# Designing a minibinder for a PepSY domain-containing protein from Desulfomonile tiedjei

Target sequence: MIDAKKAAMVAANYLMEILERRPDGLEVEEIELSDDDFYWLVTLGYDVDPLGRNRKYKVFRIRADSGEVESMKIRWNE

Starting binder sequence: MSALSRRLRRRFLVGGGFLEILLGGASADQIRREAEFQLRRALREFPPEEAAAQIEFHYRLHLELAADYALSPETYRELERLYRKYRRLA

Backbone model:
């Protein structure tokens, strides 16, 4: 089973590969272990513009046994 | 322990400078400052039981960072001191 640090790394690398860059203000916001222990749920936040006033959030569902990213979904800012 | 309390012990707030340390490398001071930031926030933002879980998570997380960057035994002692300080306060 991969640990939380590894899950955060996997999520960050996955996002940067999709965006083809490291977005401004990239942060690991939250890490959660799913109720069944099979998935890490890693929330990344990043800025959509250089001023940092608008952020996007993505939740990565990552298999704890393999580190495979199963899904990436939008989470709206609250 | 309720289902909500159990879920909160499985969800860990991060933020701050953690990702920069994770991707860019770290000094002992950066890891210590990041760890203390997270431990203080845990006490401020969570009731005692959940704060204890956040403190345990962040202590373990920052020990892993210190190990990955082969930091000195002093860094481990500082992290343990922070853990004991904040765990008692939760």
């Amino acid at each position: 089973m991969i640990d939380a640090k590894k899950a955060a790394m996997v999520a960050a690398n996955y996002l940067m590969e999709i965006l083809e860059r490291r977005p401004d203000g990239l942060e690991v916001e939250e890490i959660e272990l799913s109720d069944d222990d099979f998935y890490w749920l890693v929330t990344l936040g990043y800025d959509v513009d250089p001023l940092g006033r608008n952020r996007k959030y993505k939740v990565f569902r990552i298999r704890a046994d393999s580190g495979e990213v199963e899904s990436m979904k939008i989470r709206w800012n609250e | 322990m309720s289902a909500l309390s159990r879920r909160l012990r499985r969800r860990f707030l991060v933020g701050g400078g953690f990702l920069e340390i994770l991707l860019g490398g770290a000094s002992a001071d950066q890891i210590r400052r990041e760890a203390e930031f997270q431990l203080r926030r845990a006490l401020r933002e969570f009731p005692p039981e959940e704060a204890a879980a956040q403190i345990e998570f962040h202590y373990r997380l920052h020990l892993e960072l210190a190990a990955d960057y082969a930091l000195s035994p002093e860094t481990y002692r500082e992290l343990e001191r922070l853990y004991r300080k904040y765990r008692r306060l939760a």

All structures and binding effects described here were predicted by computer, and none was measured in a laboratory.

## R10Q/F12L

The first variant, R10Q/F12L, was predicted to impair binding relative to the starting design. It removed a positive charge from a binder loop and an aromatic ring from the strand that follows. Neither the starting design nor the variant could be placed reliably on the target, so no contacts could explain the difference. The starting sequence remained the working design.

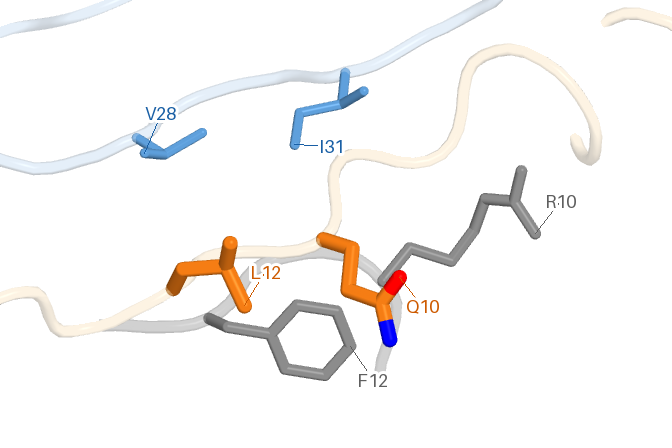
R10Q/F12L near target V28 and I31, with the old binder laid onto the new pose, old side chains in gray, new ones in orange and target residues in blue. Here and below, any dashes link polar atoms that lie close in one sampled model; only those that persist from model to model count as bonds in the text.

## R11T/L22Y

R11T/L22Y was also expected to hurt. A long, charged side chain in the binder's strand became short and neutral, while a leucine in its first helix became a larger, more polar tyrosine. The binding arrangement was again uncertain before and after, leaving the result unexplained. Neither mutation was kept.

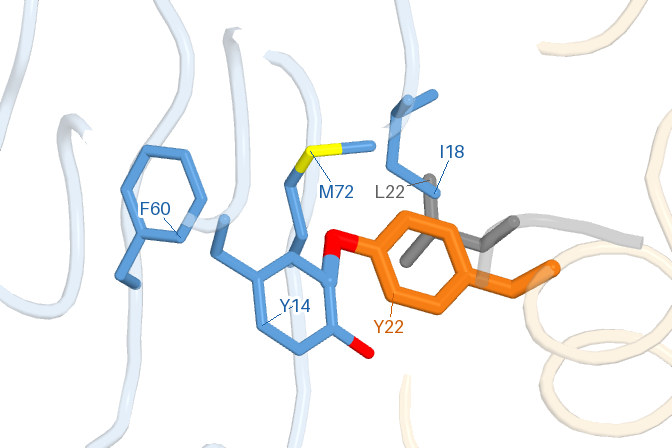
L22Y with target Y14, I18, F60 and M72, the old binder laid onto the new pose.

## L19V/E34D

L19V/E34D was predicted to boost binding greatly, and the variant became the working design. The binder now took up a well-defined position on the target. Its V19, in the first helix, nestled against target L26, E27 and V28 and made a backbone hydrogen bond to E27. Its D34, in the second helix, had no consistent contact with the target.

Both mutations shortened a side chain by one carbon. Valine may have fitted beside the target's strand more easily than leucine, allowing the neighboring backbone to approach. The mutations came together, however, so an indirect contribution from D34 could not be excluded.

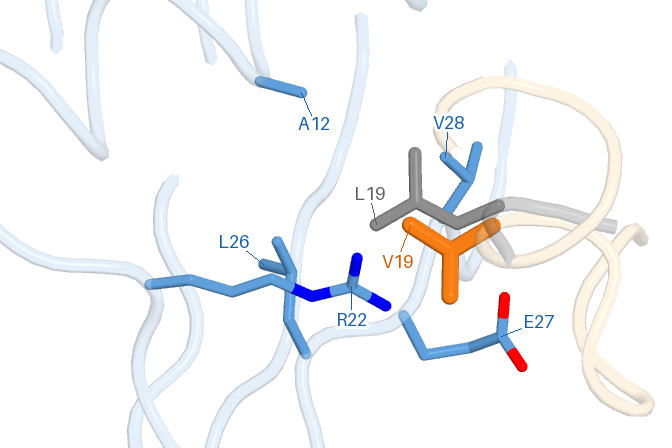
L19V with target A12, R22, L26, E27 and V28.

## L65F

A large loss of binding was predicted for L65F. In the working design, L65 in the binder's third helix lay against K5 in a target helix. Although lysine ends in a charge, its hydrocarbon stem offers a good surface for a leucine. With phenylalanine there, the binder no longer had a dependable placement, perhaps because the rigid ring could not reproduce leucine's fit. L65 was retained.

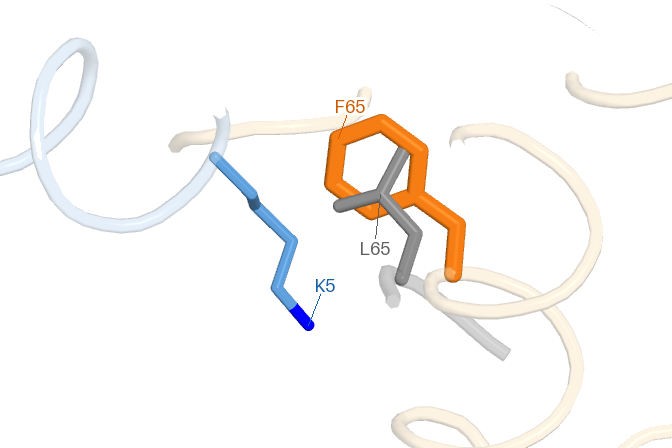
L65F beside target K5.

## A67E

A67E was predicted to leave binding essentially unchanged. This position also lay in the binder's third helix, but neither alanine nor glutamate touched the target consistently. The added charge probably had little to interact with, a reminder that residues close in sequence can face different ways on a helix. The working design kept A67.

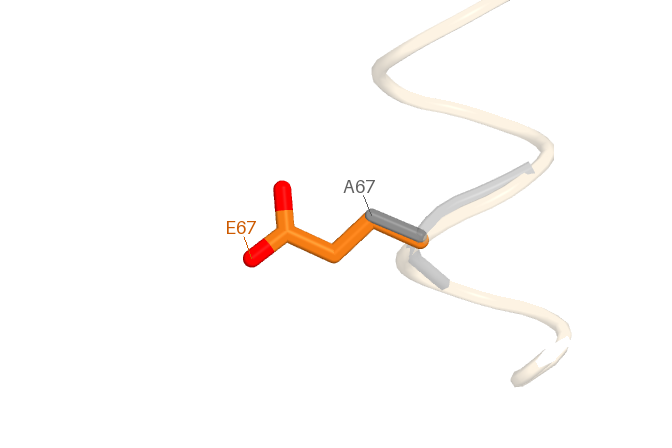
A67E, with no target residue near enough to be drawn.

## V14W

V14W was expected to hurt badly. V14, in the loop after the binder's strand, had rested against target V28, E30 and I31 while its backbone formed a hydrogen bond with that of E29. The tryptophan variant had no reliable binding arrangement. Tryptophan is hydrophobic too, but it was plausibly a poor match for a site where a compact side chain sat close to paired backbones. The mutation was dropped.

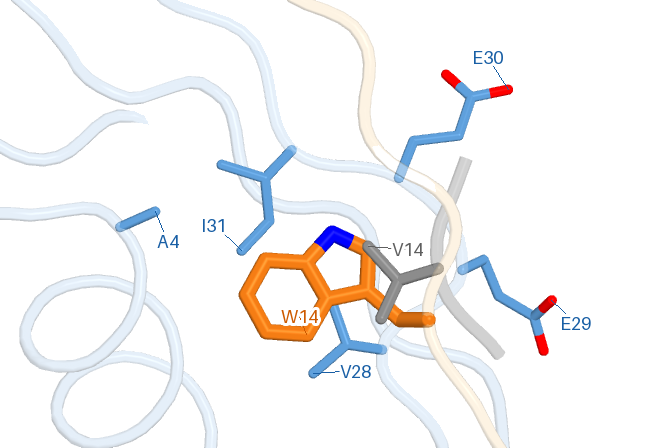
V14W among target A4, V28, E29, E30 and I31.

## V14P

Proline at the same position, V14P, was predicted to diminish binding sharply. The contacts of V14 with the target's strand gave way to an uncertain placement. Proline is close to valine in size, but its ring restricts the backbone and leaves no amide hydrogen to donate. Either property could have disturbed the pairing with target E29, so V14 stayed.

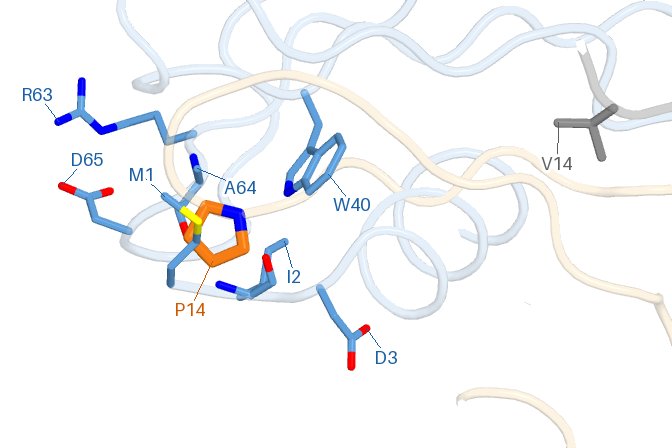
V14P laid onto the earlier design's pose, with target M1, I2, D3, W40, R63, A64 and D65 drawn.

## L23N/D68R

The variant L23N/D68R was predicted to impair binding severely and was set aside. L23, in the binder's first helix, had covered the nonpolar target residues A12 and M16. D68, in its third helix, had touched target K5 and formed a salt bridge with it.

Asparagine is a polar substitute for a hydrophobic contact, and arginine would put a positive charge beside the lysine. Either change could explain why the binder lost its defined position, and this variant could not separate them.

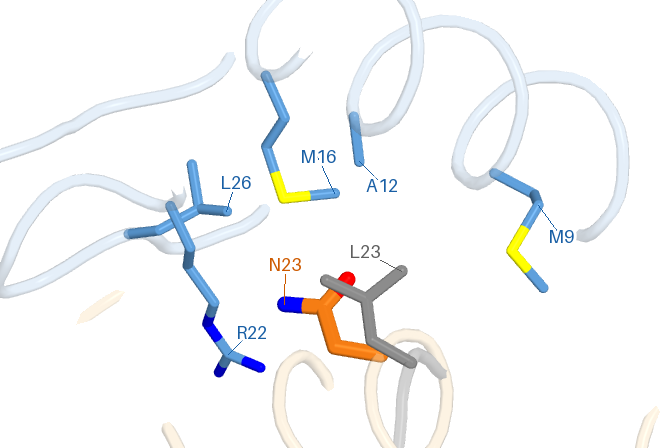
L23N laid onto the earlier design's pose, with target M9, A12, M16, R22 and L26.

## L22V/L65V

For L22V/L65V, the prediction was again much weaker binding. Binder L22 had lain across K5, A8 and M9 of the target's helix, with binder L65 also meeting K5. The variant could not be positioned with confidence.

Valine has less reach than leucine and is less favorable in a helix, so the mutations may have loosened the interface, the binder's fold or both. Together with L65F, this hinted that shape mattered at position 65, although L22V could have been responsible here. Both leucines stayed.

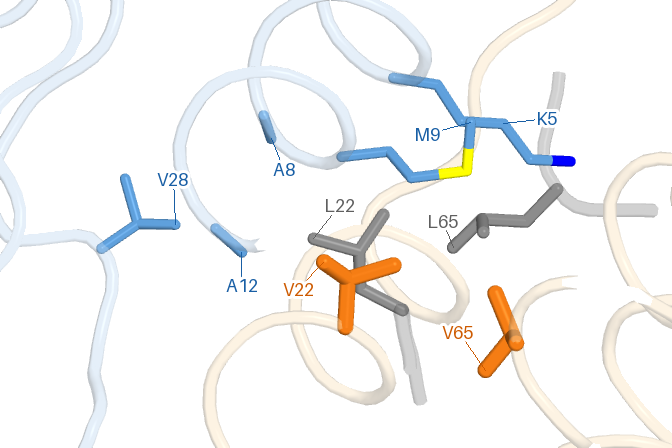
L22V/L65V with target K5, A8, M9, A12 and V28.

## V14G

V14G was expected to hurt substantially, and it was not kept. Glycine could still have made the backbone hydrogen bond to target E29, but it had no side chain to set against V28, E30 and I31, and it would make the loop more flexible. No clear binding arrangement survived. Since both removing and enlarging the side chain fared poorly, the site seemed to need a close fit.

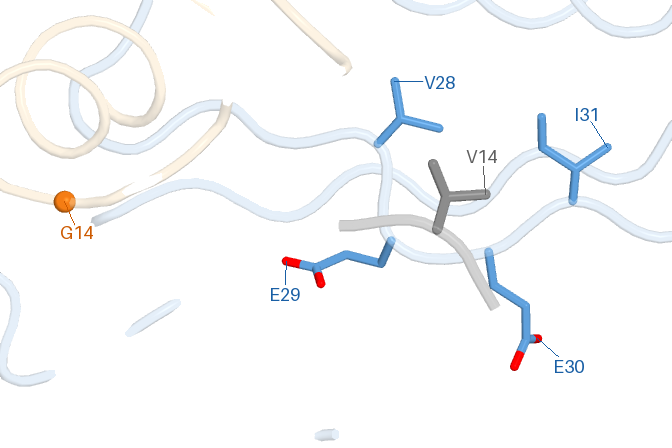
V14G laid onto the earlier design's pose, with target V28, E29, E30 and I31.

## V14Q/E20M

V14Q/E20M was predicted to diminish binding heavily. Glutamine put a longer, polar group where valine had met target V28 and I31. Methionine removed the charge with which E20, in the binder's first helix, had formed a salt bridge to target R22. The binder's placement became uncertain, and the variant was discarded. Given the other substitutions at position 14, V14Q might have been enough, so the importance of the salt bridge remained unknown.

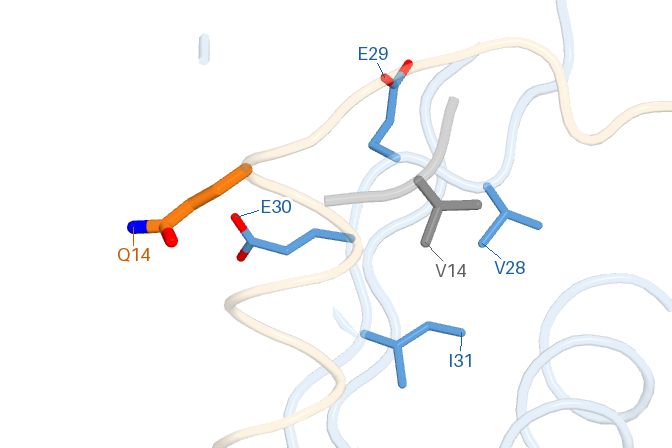
V14Q laid onto the earlier design's pose, with target V28, E29, E30 and I31.

## R11I

A steep drop in binding was predicted for R11I. R11, in the binder's strand, had stretched along target E30 and E32 and formed a salt bridge with E30. Isoleucine generally suits strands, but this variant had no trustworthy placement. Its shorter, uncharged side chain probably could not replace arginine against two acidic residues. The earlier R11T had removed the same charge, though in a pair and without a defined interface. R11 was kept.

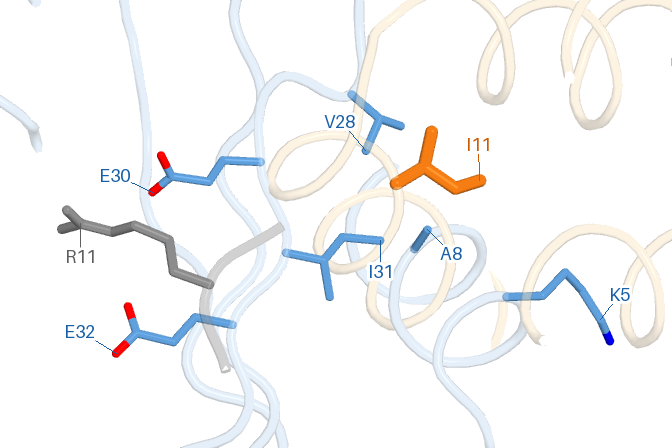
R11I laid onto the earlier design's pose, with target K5, A8, V28, E30, I31 and E32.

## E64Q

E64Q was predicted to improve binding and was carried into the working design. E64, in the binder's third helix, had touched target D3 and K5 and made a hydrogen bond to the backbone of K5, but its negative charge sat close to that of D3. Glutamine kept both contacts and the hydrogen bond. Because it has nearly the same shape and no charge, the likely benefit was relief of the repulsion without loss of fit.

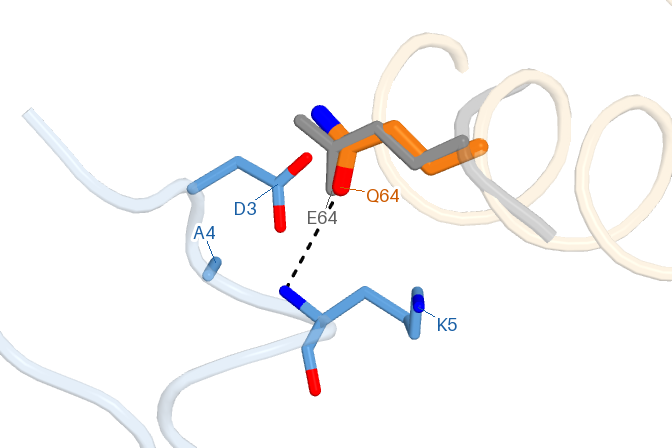
E64Q with target D3, A4 and K5.

## F12Y

F12Y was expected to help, and it too joined the working design. Position 12, in the binder's strand, formed a hydrogen bond between its backbone and that of target I31 with either residue. The added hydroxyl made no new contact with the target. Nearby, binder R10 lost a hydrogen bond to the backbone of target L33 and gained one to the backbone of D35. A small adjustment of that loop may have contributed, but the contacts did not clearly explain the gain.

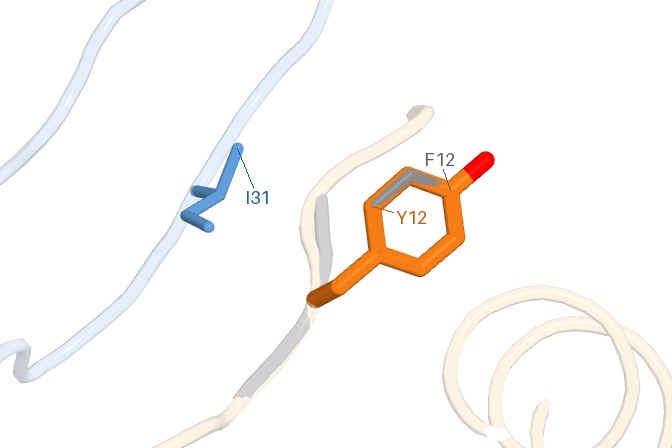
F12Y beside target I31.

## L61V

L61V was predicted to impair binding markedly. L61, in the binder's third helix, had sat against target A4 and K5, and with valine the binder lost its well-defined position. The shorter side chain may have failed to reach these residues, or its branching next to the backbone may have strained the helix. The substitution that had accompanied a large predicted gain at position 19 thus did not transfer to this site, and L61 remained.

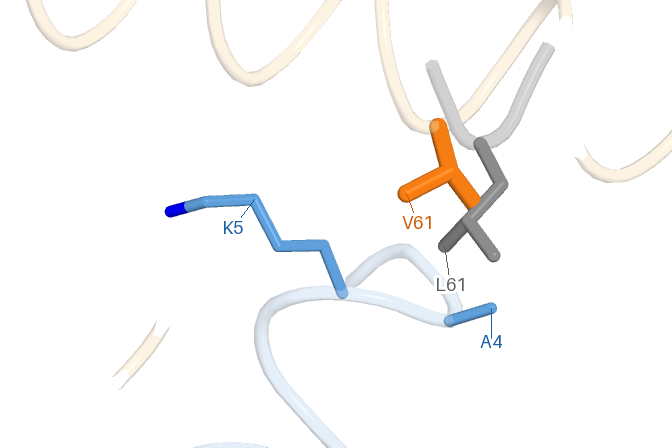
L61V with target A4 and K5.

## G17N/V19A

G17N/V19A was expected to hurt considerably and was not adopted. Binder G17, in the loop before the first helix, and V19 had each made a backbone hydrogen bond to target E27, with V19 also touching L26, E27 and V28. The variant had no settled binding arrangement. Asparagine may have crowded or reshaped the glycine-rich loop, while alanine may have left too little side chain against the target. Their separate effects were unknown.

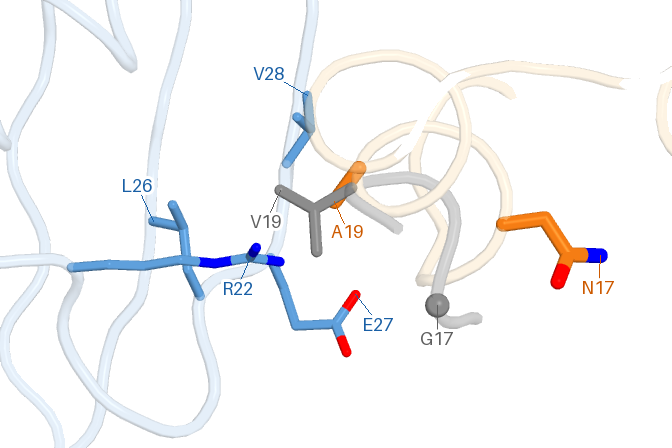
G17N/V19A with target R22, L26, E27 and V28.

## The final design

The best design overall carried F12Y/L19V/E34D/E64Q. It was predicted to bind far better than the starting design, with a confidently modelled interface.

Final binder sequence: MSALSRRLRRRYLVGGGFVEILLGGASADQIRRDAEFQLRRALREFPPEEAAAQIEFHYRLHLQLAADYALSPETYRELERLYRKYRRLA

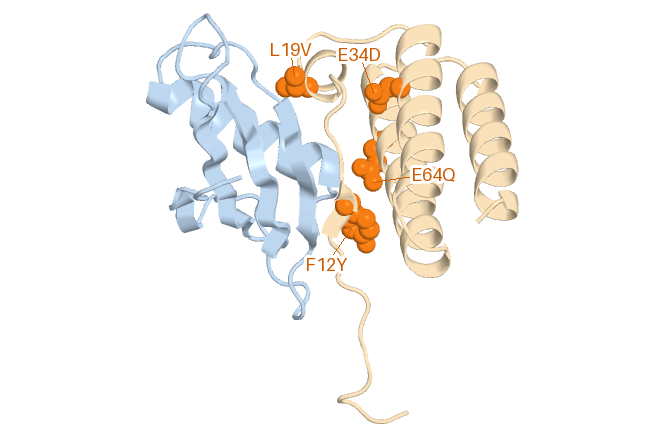
The whole final complex, with the target in pale blue, the binder in pale orange and side chains that differ from the start as orange spheres.

## What this target wants from a binder

The predictions favored a binder that follows the target's backbone from E27 to L33. Binder R10, Y12, V14 and G15 paired with the backbones of target L33, I31, E29 and V28, while the backbone of residues 16 to 19 bonded to E27. Along this stretch, the favored side chains were valine at 14, tyrosine over phenylalanine at 12 and, on evidence from paired mutations, valine at 19. Binder R9, R10 and R11 met the acidic target residues E32, D37 and E30, and binder E20 paired with target R22.

The target's helical surface was covered by hydrophobic binder residues: L22 and L23 over K5, A8, M9, A12 and M16, F57 against A4 and neighboring I31, and L61 and L65 around K5. Neutral Q64 suited the position beside target D3, while acidic D68 complemented K5.

The predictions argued against bulk, proline or glycine at binder position 14, isoleucine in place of R11, valine at 61, phenylalanine at 65 and a negative charge at 64. Changes to G17, E20, L22, L23 and D68 fared poorly only in pairs, so keeping those residues was the cautious choice.